Q: The target is RelE, a bacterial mRNA interferase, with this sequence: MSGKKSGSEGVYTLKFLGKALQDLKKIDFPFQKIIKEKLLILAENPDILKNNITRLSGTDEDYFRLRVGNYRVVFEKKDEQLLILVIRIGHRREVYR

The starting design is an 82-residue minibinder: QPGANMESAYDALRMIEFLIRSGRRVPKEDARQAIREVAEQERKGEPVIFTLDINAPLDGDYPKTKEEADELLRELREIIEQ

Here is the predicted structure of the unmutated complex.
């Protein structure tokens, strides 16, 4: 049971809060492109990125943070629904509200 | 001013374009519905949620050529601007 990997049918649907889209627009295009490419990988096979994913504690157990260079993507992942909701995107030194 | 509030809809359109040009199979109807929903939420001043399937079946209804992609993207822009 432990050690089961996502299969070929593990492609996630992407959802974005409008604030996450706005966050992304404010980021310089080279980094914006890199973040988008990581989001595609996250949706197709999140295990590739597992070393850059940290679970966020203290709220909803489904909240995570993806590291992309100096940027962080906060997302919710619902494995039963194959759904990833991108909540916020920001520089590591910014405070989320 | 209606145009001032459509930034999220254009951001969603740019995301759809990126996904299609990166080779993802974005269902045409999902793209249309996502843009309609974002535009409607934005007009109403509601929180925007943009949802998109990126893995249509190989025989599904997604843009299969550059021409089909360009046509869909033009259509989506028209939905925002109507």
């Amino acid at each position: 049971m432990s050690g089961k990997k996502s299969g070929s049918e593990g492609v996630y649907t992407l959802k974005f809060l409008g604030k996450a889209l706005q966050d992304l627009k404010k980021i310089d295009f080279p980094f914006q492109k890199i973040i988008k490419e990581k989001l595609l990988i996250l949706a197709e096979n999140p295990d590739i990125l597992k070393n850059n994913i940290t679970r966020l504690s203290g709220t909803d157990e489904d909240y995570f943070r993806l590291r992309v260079g100096n940027y962080r993507v906060v997302f919710e992942k619902k494995d039963e629904q194959l759904l990833i909701l991108v909540i916020r995107i920001g520089h590591r030194r910014e405070v989320y509200r | 001013q209606p145009g001032a509030n459509m930034e999220s809809a254009y951001d969603a359109l740019r995301m759809i374009e990126f996904l299609i040009r990166s080779g993802r199979r974005v269902p045409k109807e999902d793209a249309r519905q996502a843009i309609r929903e974002v535009a409607e939420q934005e007009r109403k001043g509601e929180p925007v949620i943009f949802t998109l399937d990126i893995n249509a079946p190989l025989d599904g209804d997604y843009p299969k050529t550059k021409e089909e992609a360009d046509e869909l993207l033009r259509e989506l822009r028209e939905i925002i601007e109507q």

Where does it sit on the target?

A: It covers a strand of RelE and the neighbouring helices. The binder's first strand pairs with the target's backbone at L14 and F16, while its first helix lies against target F16, L21, K25, K36 and L40. All structures and effects here are computed, not measured, and come from how a prediction rates the interface.

Q: The first trial is S8V in the binder's first helix. Does it hurt binding?

A: No, it is predicted to help greatly. Serine only grazes target L21 and Q22, whereas valine rests against Q22, so the larger, branched side chain probably fills a gap. S8V joins the template, the best design so far, on which each new substitution is made.

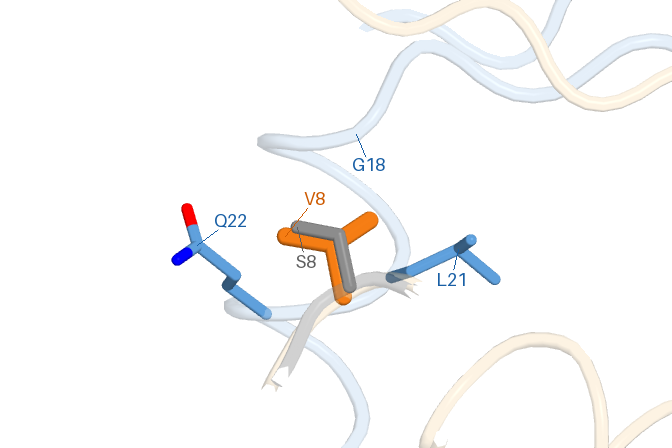
S8V near target G18, L21 and Q22, with the old side chain gray, the new one orange and target residues blue. Only one of the repeated predictions is pictured each time, with dashes for its possible hydrogen bonds; some don't hold up in repeat predictions, and the text doesn't count them.

Q: What does N55L do to the strength of the complex?

A: Nothing notable in the prediction, so the template keeps asparagine. Either side chain at this loop position touches target V11, and leucine's extra hydrophobic surface finds no new partner.

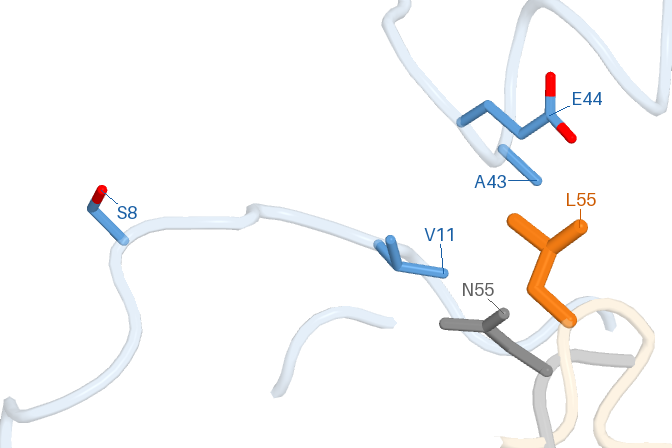
N55L with target S8, V11, A43 and E44.

Q: Is M15G an upgrade or a downgrade for binding?

A: A large predicted downgrade. Methionine reaches from the binder's helix to target F16 and K36, and with glycine the binder cannot be placed reliably. Losing the side chain probably leaves a hollow and may also loosen the helix.

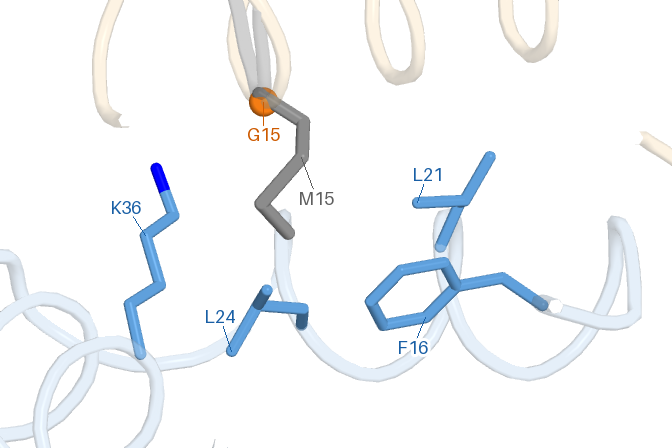
M15G laid onto the earlier design's pose, with target F16, L21, L24 and K36.

Q: Which way, if any, does binding move with A12S?

A: Downward: modelled binding deteriorates. Both residues just brush target L21 from the helix, so the contacts do not explain the loss. A hydroxyl may be less welcome than alanine's methyl beside a leucine.

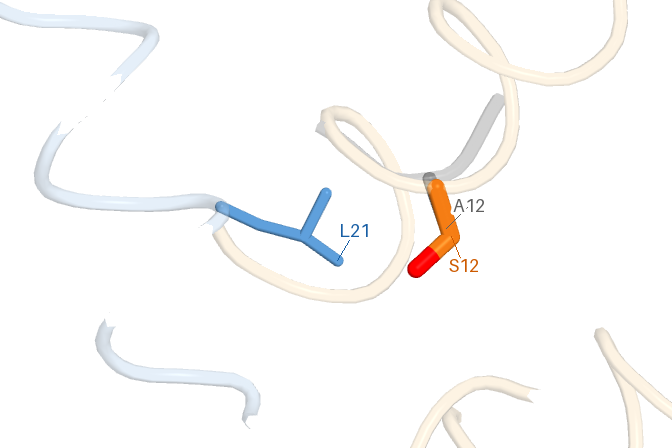
A12S beside target L21.

Q: If we introduce T51I, should we expect the binder to improve?

A: No, expect a steep decline. This strand position lies against target K15 either way, and binder I54 even gains contact with target L14. The contacts leave this result unexplained.

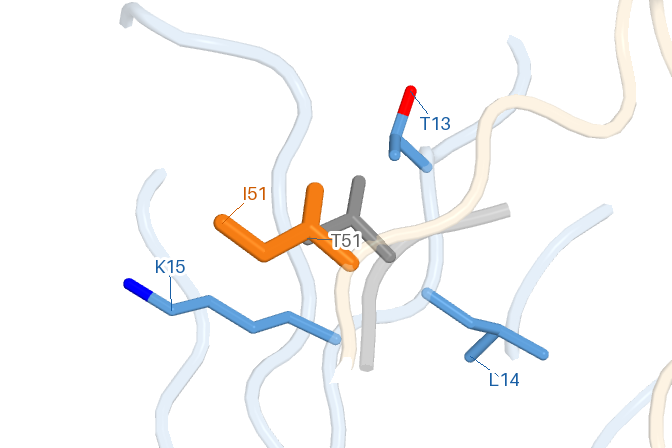
T51I with target T13, L14 and K15.

Q: Does D53T hurt binding?

A: No, predicted binding improves greatly. Aspartate at this strand position has no steady partner, while threonine lightly touches target V11, Y12 and T13. Next door, binder I54 settles against target Y12 and forms a backbone hydrogen bond with it, though binder N55 leaves target V11. Threonine suits strands better than aspartate does, which plausibly extends the pairing. The template now carries S8V and D53T.

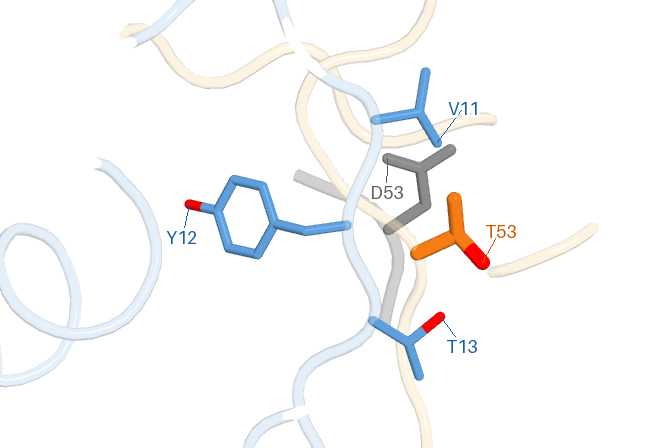
D53T with target V11, Y12 and T13.

Q: How does M15K affect the strength of the complex?

A: It is predicted to weaken it severely. Methionine's fit against target F16 and K36 gives way to an uncertain binding arrangement. Lysine is similarly long, but would bring a positive charge to a nonpolar ring and another lysine, a likely mismatch.

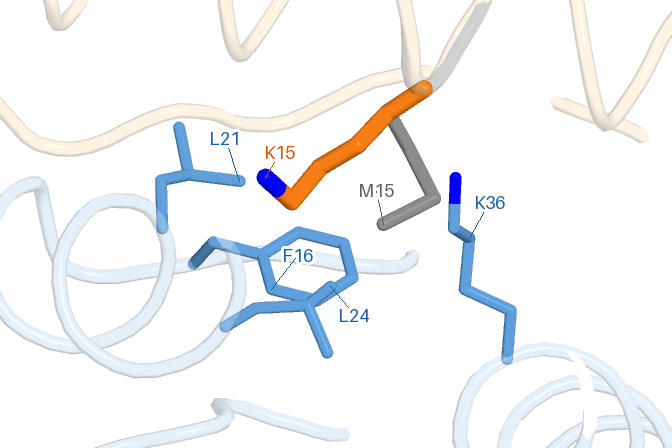
M15K laid onto the earlier design's pose, with target F16, L21, L24 and K36.

Q: Would F50W be an upgrade or a downgrade?

A: A major downgrade, as modelled. Binder F50 pairs its strand backbone with target F16 and nestles its ring against F16 and L21. Tryptophan yields no dependable complex, perhaps because its larger ring does not fit.

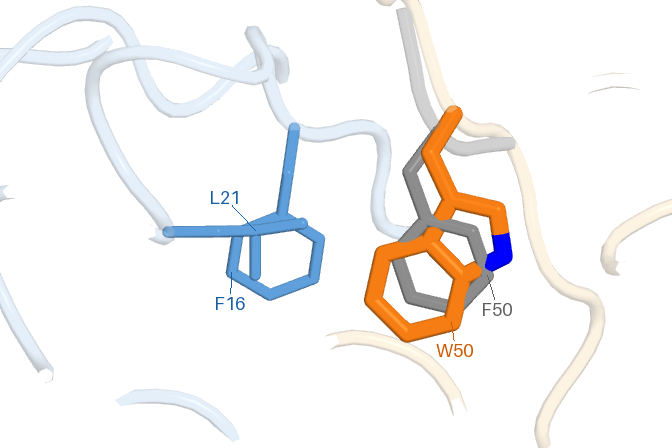
F50W with target F16 and L21.

Q: For F18E, what is the direction of any change in binding?

A: Downward, by prediction. On the binder's helix, phenylalanine covers target K36, E37 and L40, and glutamate trades this for a salt bridge to K36. Binder I49 and L52 gain contacts along the target's strand, but binder M15 loses target K36 and binder I54 loses its backbone bond to target Y12. The charge pair apparently cannot replace the ring's broad packing.

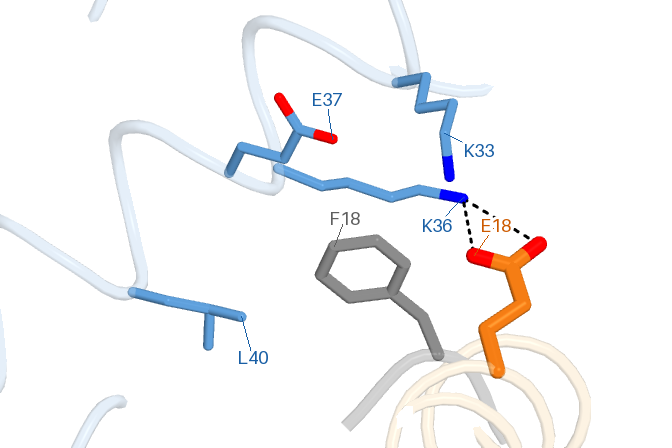
F18E with target K33, K36, E37 and L40.

Q: Should we expect an improvement from V8T in the binder?

A: No, expect no meaningful change. Valine leans on target Q22, and threonine hydrogen-bonds to it instead. They share a branched shape that serine lacks, suggesting that shape matters more than polarity here. Valine stays.

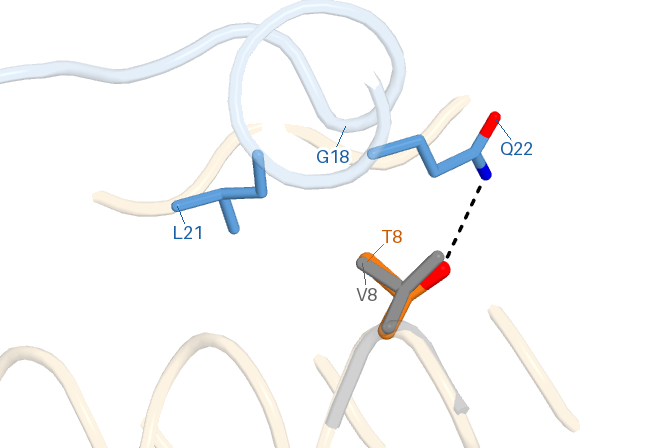
V8T with target G18, L21 and Q22.

Q: Does F50E hurt binding?

A: Yes, predicted binding suffers badly. Without the ring against target F16 and L21, the binder has no reliable placement. Burying a carboxylate on that nonpolar patch is probably costly.

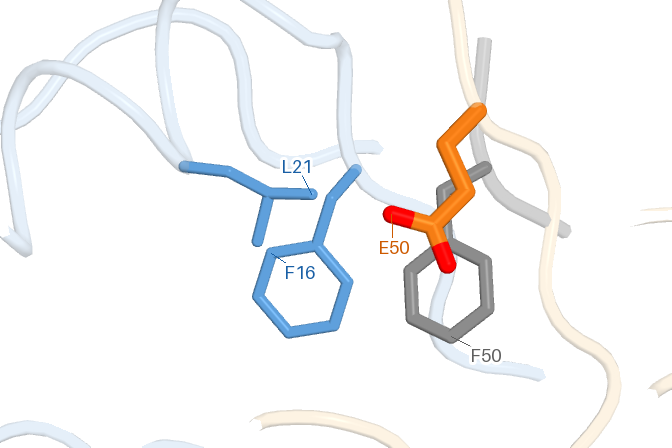
F50E with target F16 and L21.

Q: What does V48N do to the strength of the complex?

A: It weakens the modelled complex. This loop residue keeps its backbone hydrogen bond to target G18 but no longer packs against it. Binder D11 gains contact with target L21, while binder F18 loses target E37. Valine seems the better cover for the surface that a glycine leaves open.

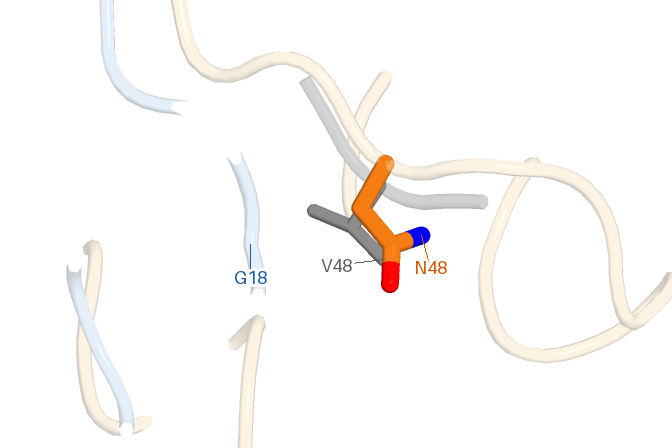
V48N beside target G18.

Q: On the current template, is M15G an upgrade or a downgrade?

A: Again a large predicted downgrade. With no side chain to meet target F16 and K36, the binder's position is uncertain. The longer strand pairing that comes with D53T apparently cannot compensate.

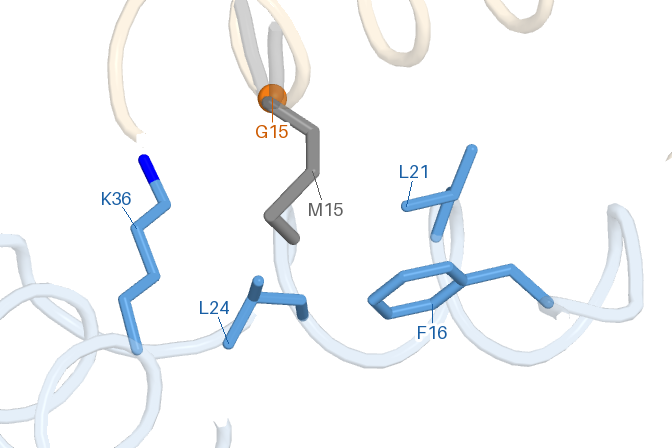
M15G with target F16, L21, L24 and K36.

Q: In which direction, if any, does F18V shift binding?

A: Sharply downward in the prediction. Phenylalanine spans target K36, E37 and L40, whereas valine gives no convincing complex. Glutamate costs less here, so being nonpolar is not enough. Valine may be too short, and its branching is less suited to a helix.

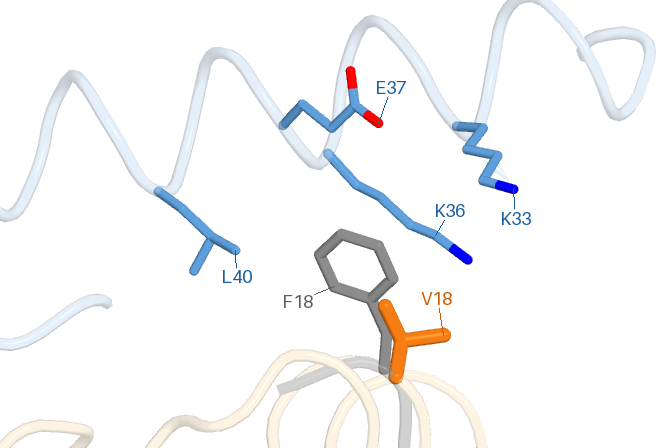
F18V with target K33, K36, E37 and L40.

Q: If we introduce R14D, should the binder improve?

A: No, expect about the same binding. Arginine on the helix puts a positive charge near target K25, and aspartate turns that into a salt bridge, while binder N55 gains a hydrogen bond to target E44. Competition from water may blunt these polar gains. The template keeps arginine.

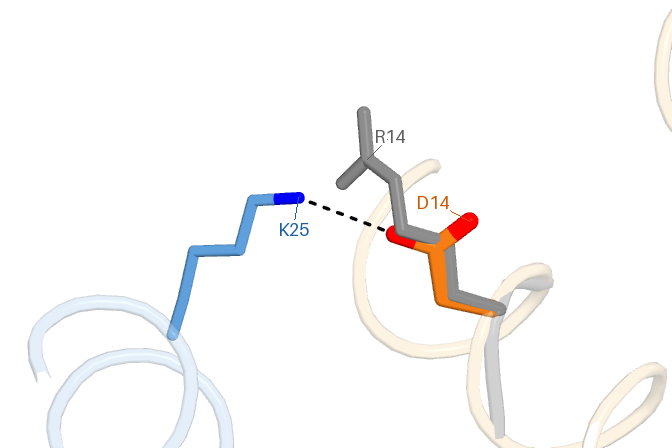
R14D beside target K25.

Q: Does D11V in the binder hurt binding?

A: No, it is predicted to help. In the template, this helix aspartate rests against target K25, while valine touches both K25 and L21. Binder E7 also meets target K25, binder I49 meets target K15, and binder R14 no longer sits close to the charge of K25. Better nonpolar cover of the target's helix is a likely reason, and the substitution is kept.

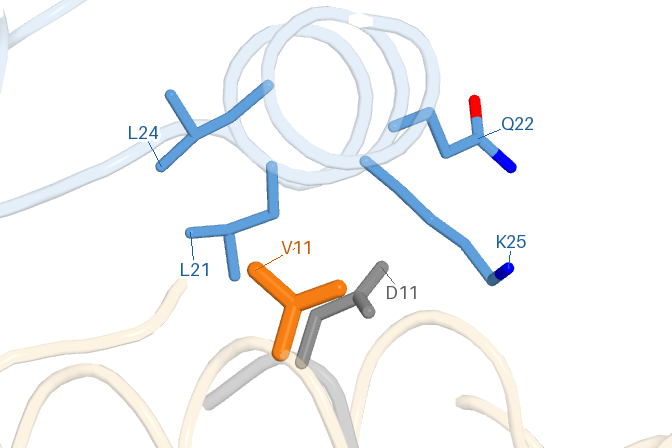
D11V with target L21, Q22, L24 and K25.

Q: Which design is best overall?

A: The one combining S8V, D11V and D53T, which has a confidently modelled interface and is predicted to bind far better than the start. Its sequence is: QPGANMEVAYVALRMIEFLIRSGRRVPKEDARQAIREVAEQERKGEPVIFTLTINAPLDGDYPKTKEEADELLRELREIIEQ

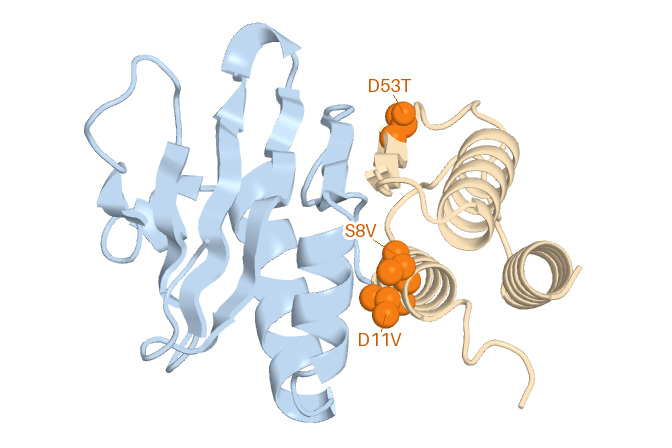
The whole final complex, with the target pale blue, the binder pale orange and the side chains that differ from the start as orange spheres.

Q: What does this target want from a binder?

A: The predictions favor a nonpolar core beside a paired strand. Binder M15 and F50 carry that core around target F16, and binder F18 spans target K36, E37 and L40. Among the residues tried, that means methionine at 15 and phenylalanine at 18 and 50. Avoid charge at these positions, shorter side chains at 15 and 18, and a larger ring at 50.

Along the backbone pairing, from target Y12 to G18, they favor valine at binder position 48 and threonine at 51 and 53. Facing target L21, Q22 and K25, they favor compact binder residues: valine or threonine at 8, valine at 11 and alanine at 12. An added salt bridge from binder position 14 or a leucine at 55 brings no predicted benefit, so close fit appears to count for more than simply adding charge pairs or hydrophobic surface.